# A helical minibinder against an Rx N-terminal domain

The target is the Rx N-terminal domain-containing protein of *Brassica cretica*, possibly just one domain of it.

Target sequence: MKSQPEFHTREEVDQLVEGIYRALETTEQRFDGRYDDIYFRMDLTISALTSKKFNLESLGDKLQRIENTTASMKDKWRIGDEAMRDFTVTWFN

Starting binder: SAEEAEEGIRRVEREASTPEGAIRVIEEIADDLEEAARERPSPTAEDAIELLRLAADLIRESPELQELLVELATNILELIILGAAHQ

Every structure and every effect on binding described here is a prediction from modelling, and none has been measured.

## Helices 2 and 3 and the edges of the interface

The first mutant gives the binder arginine in place of Asp32, methionine in place of Ala48 and leucine in place of Glu50, and is computed to be favorable. Arg32 keeps the contact with target Phe87 and trades target Trp91 for a hydrogen bond to the backbone of target Thr90. Met48 lies against target Met73 and Met84, where alanine met Trp77, while Leu50 gives up a salt bridge to target Arg65. The longer methionine may fill nonpolar space, though no edit can be credited alone. This mutant becomes the current lead.

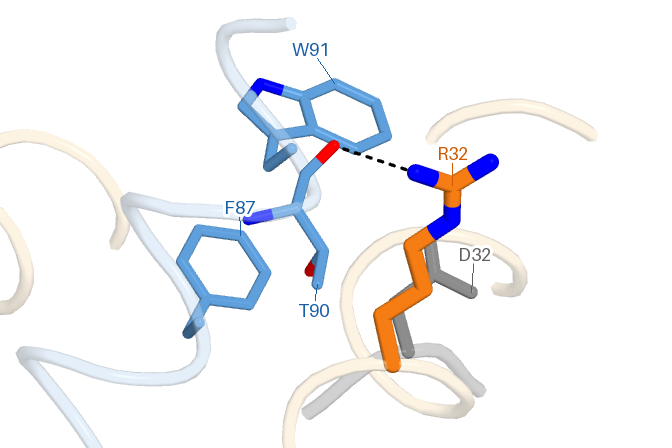
Arginine in place of binder Asp32 near target Phe87, Thr90 and Trp91, with the old side chain gray, the new one orange and target residues blue. In every panel, a dashed line is a polar contact in that particular model; only those that persist from model to model count as bonds in the text.

With alanine in place of Leu52 and asparagine in place of Leu65, the binder is inferior by the score. Asn65 retains target Leu49 but loses target Lys52. Binder position 52 has no lasting target contact either way, so any cost there may come from poorer packing within the binder.

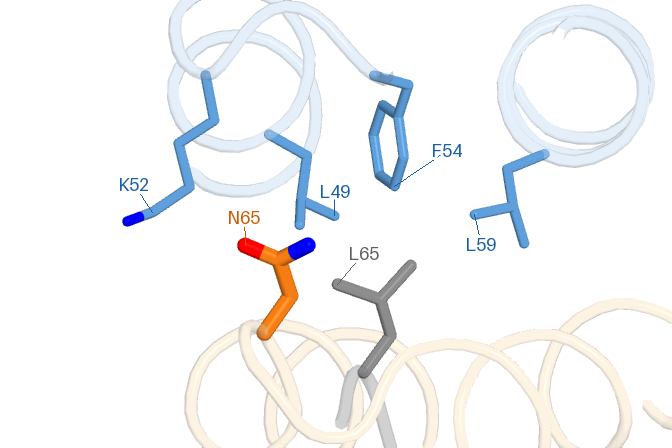
Asparagine in place of binder Leu65, with target Leu49, Lys52, Phe54 and Leu59.

Leucine in place of Arg32, leucine in place of Glu67 and glutamate in place of Leu68 are together computed to be about neutral, and the current lead stays. Leu32 exchanges the backbone hydrogen bond for packing against target Thr90 and Trp91. Glu68 loses target Ala48 but forms a salt bridge with target Lys52, and position 67 stays off the interface. Gains and losses may cancel.

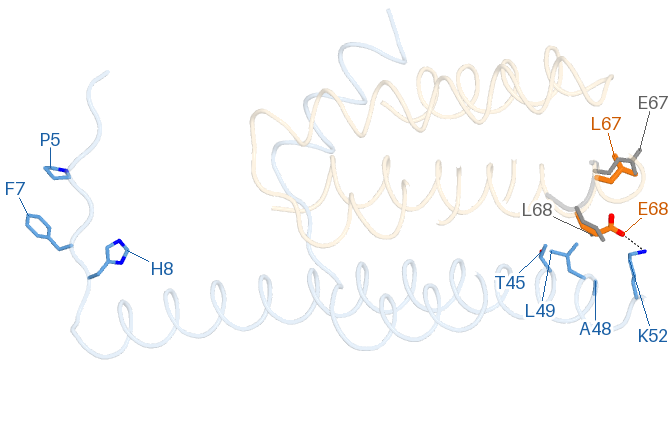
Glutamate in place of binder Leu68 and leucine in place of Glu67, with target residues including Ala48, Leu49 and Lys52.

The next mutant has histidine in place of Leu65, aspartate in place of Glu71 and phenylalanine in place of Leu82, and is computed to be unfavorable. His65 moves from target Leu49 to Phe54. The shorter Asp71 loses the hydrogen bond to target Thr45, and Phe82 loses target Ile38, suggesting that a flat ring fits there less well than branched leucine.

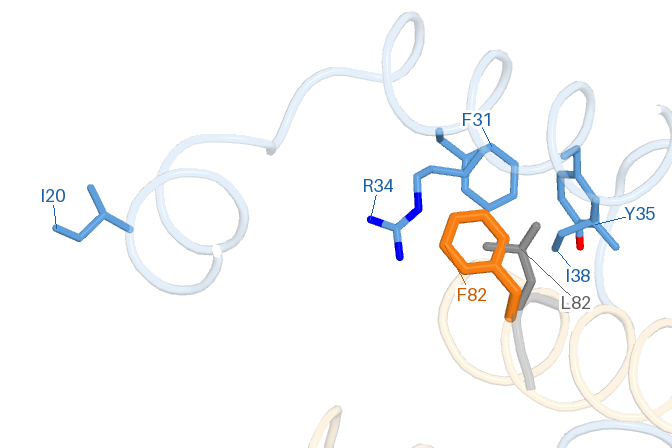
Phenylalanine in place of binder Leu82, with target Phe31, Arg34, Tyr35 and Ile38.

Phenylalanine in place of Ile9, tyrosine in place of Arg10 and tryptophan in place of Leu68 leave the score about level, and are not kept. The new rings on binder helix 1 reach target Arg10, Val13, Asp14, Leu16 and Val17. Trp68 adds target Thr45, while binder Glu71 loses its hydrogen bond to that residue. A broader interface brings no evident predicted benefit here.

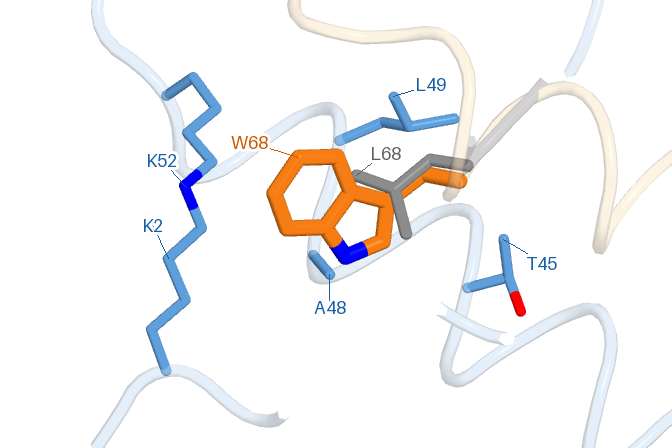
Tryptophan in place of binder Leu68, with target Thr45, Ala48, Leu49 and Lys52.

A binder with tyrosine in place of Asp47, tyrosine in place of Leu54 and valine in place of Glu67 is inferior by the score. Tyr47 adds packing against target Ser72 and Trp77 but loses aspartate's hydrogen bond to that tryptophan. Tyr54 no longer reaches target Lys62, and Val67 remains away from the target. Either ring may fit less well than the smaller side chain it replaces.

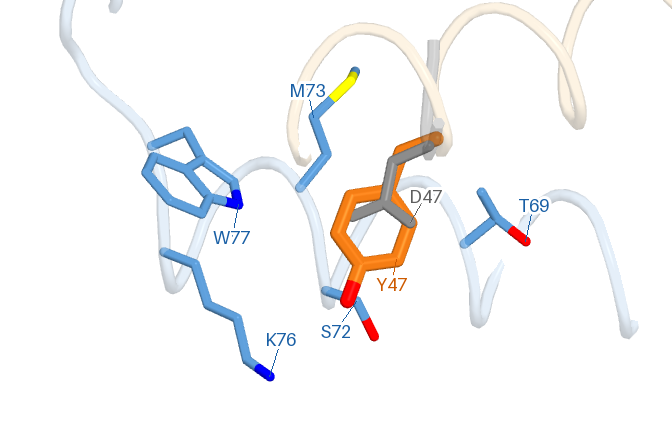
Tyrosine in place of binder Asp47, with target Thr69, Ser72, Met73, Lys76 and Trp77.

Arginine in place of Ala36, aspartate in place of Glu67 and glutamine in place of Leu68 are computed to be unfavorable. The binder shifts on the target, and its Arg11, Val25 and Glu28 all leave target Trp91. Arg36 reaches that ring instead, abandoning target Ala83 and Asp86, so the long side chain may not fit where alanine sat. Gln68 keeps only target Leu49, and Asp67 makes no steady contact.

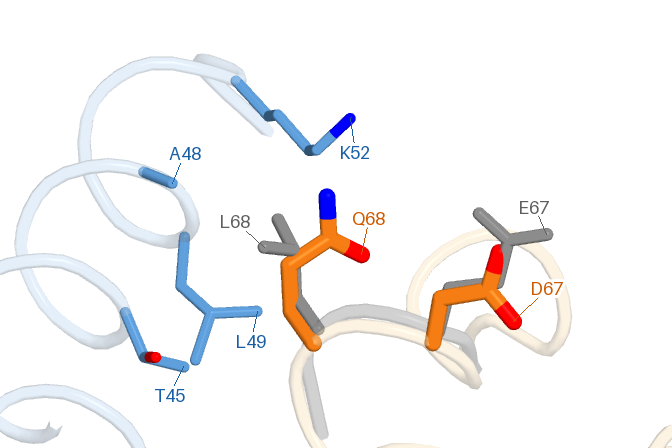
Glutamine in place of binder Leu68 and aspartate in place of Glu67, near target Thr45, Ala48, Leu49 and Lys52, with the old binder overlaid on the new pose.

## Helix 4 and its packing beside helix 3

Serine in place of Thr44, asparagine in place of Leu65 and isoleucine in place of Gly83 make a mutant that is superior by the score. Where glycine only grazed the target, Ile83 rests against target Tyr35, Arg78 and Met84, plausibly filling a vacant space. Ser44 loosens the contacts with target Trp77 and Met84. Asn65 here keeps target Leu49 and Lys52 and adds Phe54; since it also appeared in an inferior mutant, its own contribution is uncertain. All three edits pass into the current lead.

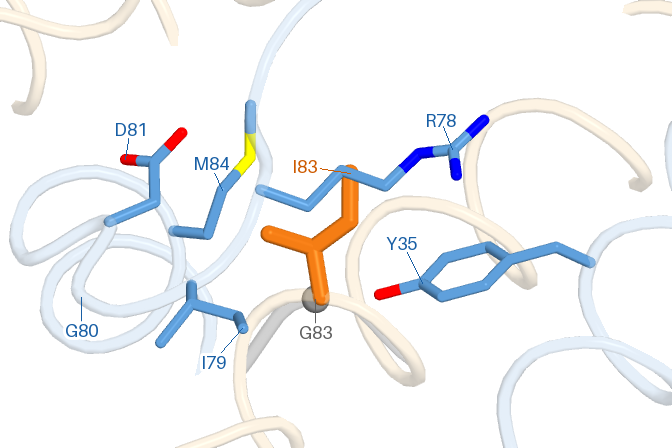
Isoleucine in place of binder Gly83, with target Tyr35, Arg78, Ile79, Gly80, Asp81 and Met84.

Threonine in place of Ile29 with glutamine in place of Leu72 is computed to be strongly unfavorable. Thr29 keeps target Phe87 but loses Trp91, and Gln72 keeps target Met42 but trades Ile66 for Thr45. Both edits put polar groups against nonpolar surfaces, which probably repay little of the cost of shedding water.

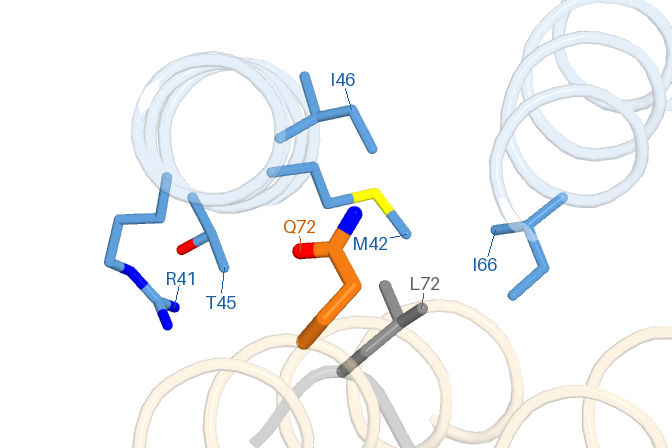
Glutamine in place of binder Leu72, with target Arg41, Met42, Thr45, Ile46 and Ile66.

The mutant with asparagine in place of Leu51 and tyrosine in place of Leu58 is far inferior by the score. Asn51 holds on to target Ile66 but loses Thr69 and Met73, while Tyr58 meets the same target Leu59 and Lys62 as leucine did. The loss of nonpolar packing at position 51 is a likely cause, although the rigid ring may contribute.

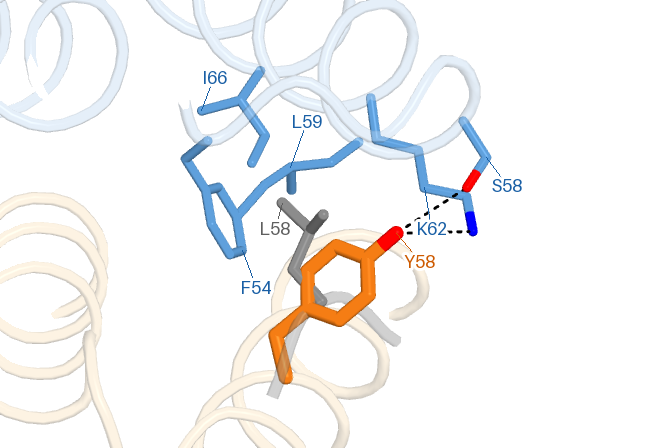
Tyrosine in place of binder Leu58, with target Phe54, Ser58, Leu59, Lys62 and Ile66.

Arginine in place of Glu4, isoleucine in place of Leu68 and leucine in place of Ala85 are computed to be unfavorable. Arg4 weakens the contact with target Phe92, Ile68 loses target Thr45, and Leu85 only brushes target Phe31, as alanine did. Nearby, binder Leu72 loses target Met42, so branching close to the backbone at position 68 may disturb the fit of helix 4.

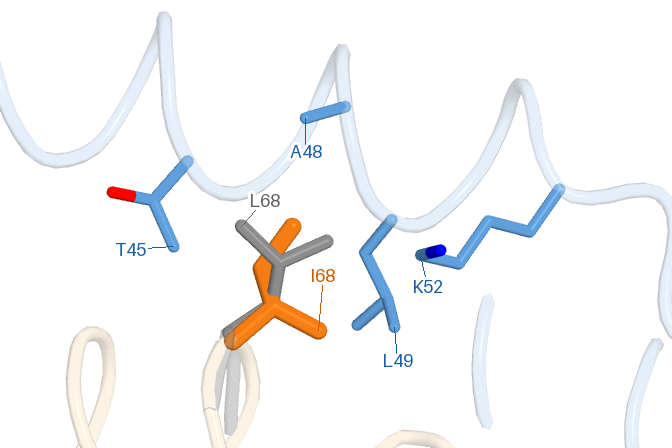
Isoleucine in place of binder Leu68, with target Thr45, Ala48, Leu49 and Lys52.

Methionine in place of Leu58 and valine in place of Ile81 are computed to be favorable. Met58 adds target Phe54 and Leu63 to the existing Leu59 and Lys62, and binder Glu61 gains a hydrogen bond to target Ser58. Val81 meets target Phe92 as isoleucine did. The flexible methionine may reach into space that neither leucine nor tyrosine fills, though it is not tested alone. The current lead takes both edits.

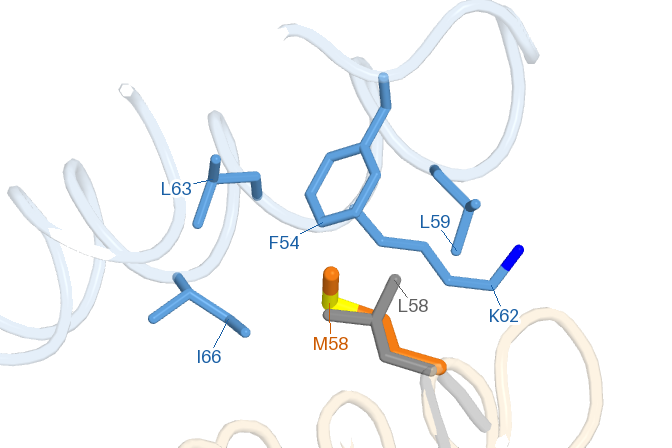
Methionine in place of binder Leu58, with target Phe54, Leu59, Lys62, Leu63 and Ile66.

## Polar contacts and their nonpolar neighbors

With tryptophan in place of Pro43, isoleucine in place of Asp47 and phenylalanine in place of His86, the binder is far inferior by the score. Trp43 meets target Lys76 just as proline did, but Ile47 cannot keep the salt bridge to that lysine. Phe86 still lies against target Phe31 and Ile79, yet loses histidine's hydrogen bonds to target Glu28 and Tyr35 and the backbone bond to target Gly80. Nonpolar bulk appears to be a poor substitute for these polar pairings.

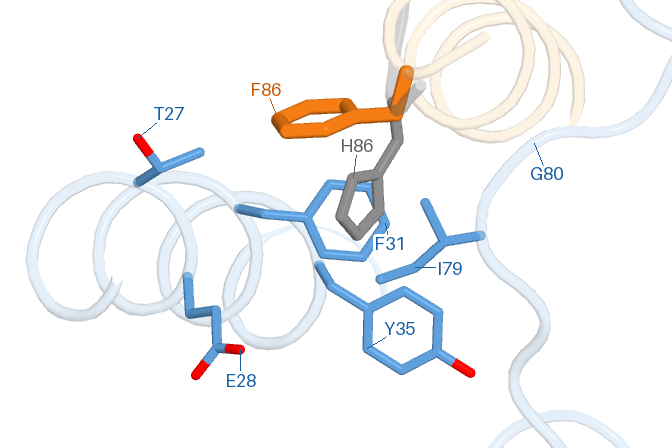
Phenylalanine in place of binder His86, with target Thr27, Glu28, Phe31, Tyr35, Ile79 and Gly80.

Glutamate in place of Leu69 and glutamine in place of Glu71 give a mutant that is inferior by the score. Gln71 sits more closely against target Thr45, and Glu69 still meets target Leu49. The local contacts do not explain the decline, but a charge beside that leucine may be costly.

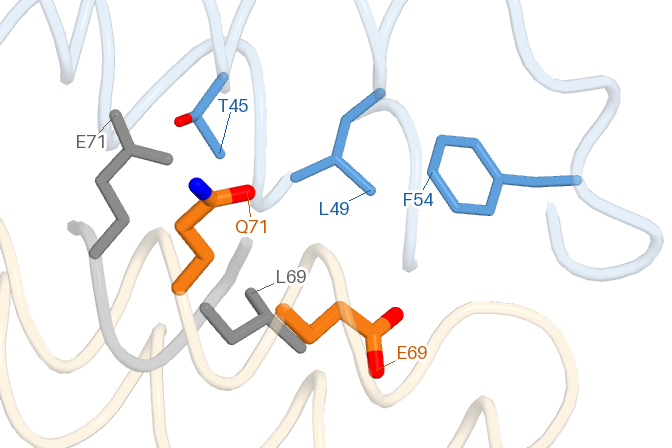
Glutamate in place of binder Leu69 and glutamine in place of Glu71, near target Thr45, Leu49 and Phe54, with the old binder overlaid on the new pose.

Valine in place of Leu33, tyrosine in place of Glu61 and arginine in place of Ala84 are computed to be strongly unfavorable. Tyr61 forfeits the salt bridge to target Lys62 and the hydrogen bond to target Ser58. Arg84 moves from target Met84 and Arg85 to Thr88 and Phe92, perhaps for lack of room. The binder is repositioned, and although its Val33 gains target Trp91, its Ile29 loses both that ring and target Phe87.

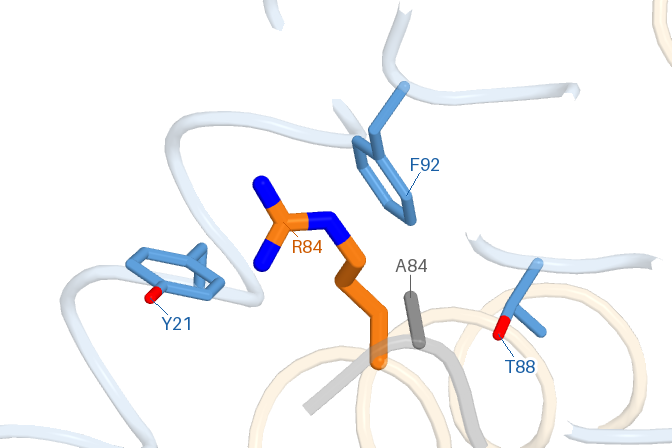
Arginine in place of binder Ala84, near target Tyr21, Thr88 and Phe92, with the old binder overlaid on the new pose.

Alanine in place of Leu54 with phenylalanine in place of Leu79 is far inferior by the score. Ala54 keeps target Ile66 but falls short of target Lys62 and Arg65, and binder Glu61 loses its salt bridge. Phe79 adds target Met42 and Trp77 to leucine's partners. These gains may fail to offset the gap at position 54, or may themselves reflect crowding.

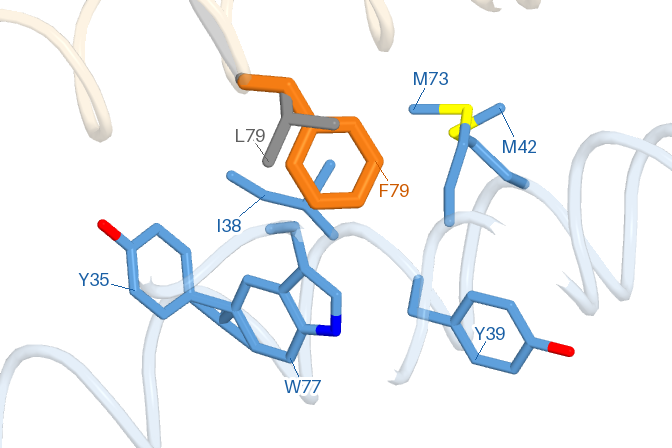
Phenylalanine in place of binder Leu79, with target Tyr35, Ile38, Tyr39, Met42, Met73 and Trp77.

A mutant with isoleucine in place of Leu68, glutamine in place of Leu72 and leucine in place of Ala84 is computed to be strongly unfavorable. Ile68 loses target Thr45 and Ala48 while gaining Lys52, and Gln72 again loses target Ile66. Leu84 moves to target Phe87 and Thr88 as the binder shifts, and binder Ile29 and Arg32 leave that phenylalanine. Both enlargements of Ala84 accompany a changed pose, which suggests that space there is tight.

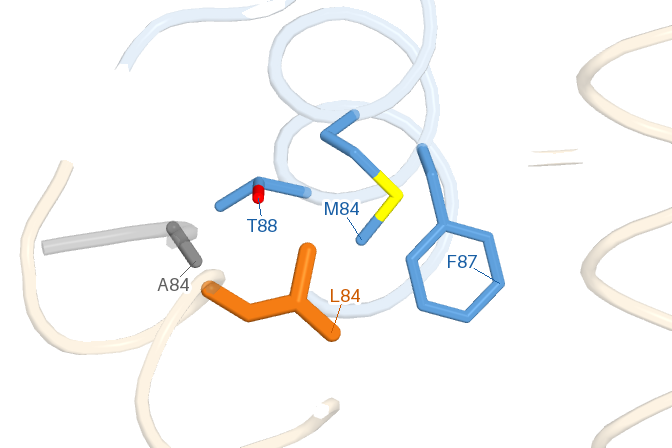
Leucine in place of binder Ala84, near target Met84, Phe87 and Thr88, with the old binder overlaid on the new pose.

## The whole interface

The best design carries Arg32, Ser44, Met48, Leu50, Met58, Asn65, Val81 and Ile83. It is far superior to the starting binder by the score, and its interface is predicted with confidence.

Final binder: SAEEAEEGIRRVEREASTPEGAIRVIEEIADRLEEAARERPSPSAEDMILLLRLAADMIRESPENQELLVELATNILELIVLIAAHQ

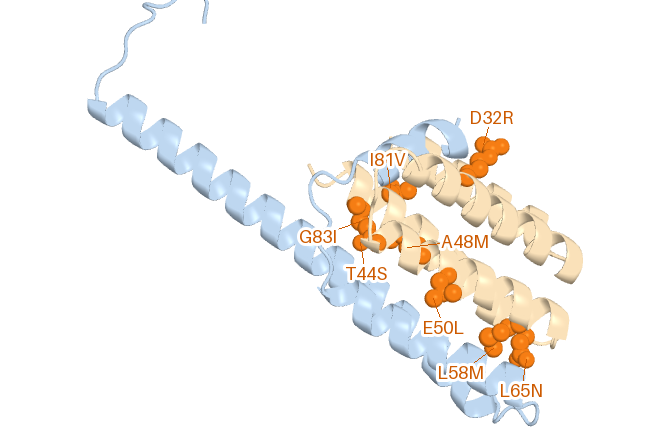
The final complex, with the target pale blue, the binder pale orange and side chains that differ from the start shown as orange spheres.

Because the edits came in groups, the preferences at single positions are inferences. The predictions favor aliphatic packing along three binder helices. On helix 2, Ile29 and Leu33 cover target Phe87, with Ile29 also on Trp91. On helix 3, Met48, Leu51, Leu54 and Met58 follow the target surface from Met84 and Met73 past Ile66 to Leu59. On helix 4, leucines 69, 72, 79 and 82 span the target from Leu49 to Phe31, and Ile83 meets target Tyr35 and Met84.

Around this packing, the predictions favor keeping matched polar groups: binder Asp47 with target Lys76, binder Glu61 with target Ser58 and Lys62, and binder His86 with target Glu28 and Tyr35. Binder positions 32 and 68 seem more tolerant, although mutants with isoleucine or glutamine at 68 fare poorly. The predictions weigh against polar side chains at binder positions 29, 51, 69 and 72, aromatic rings or a large loss of size in place of the well-packed leucines, and bulk in place of Ala36 or Ala84.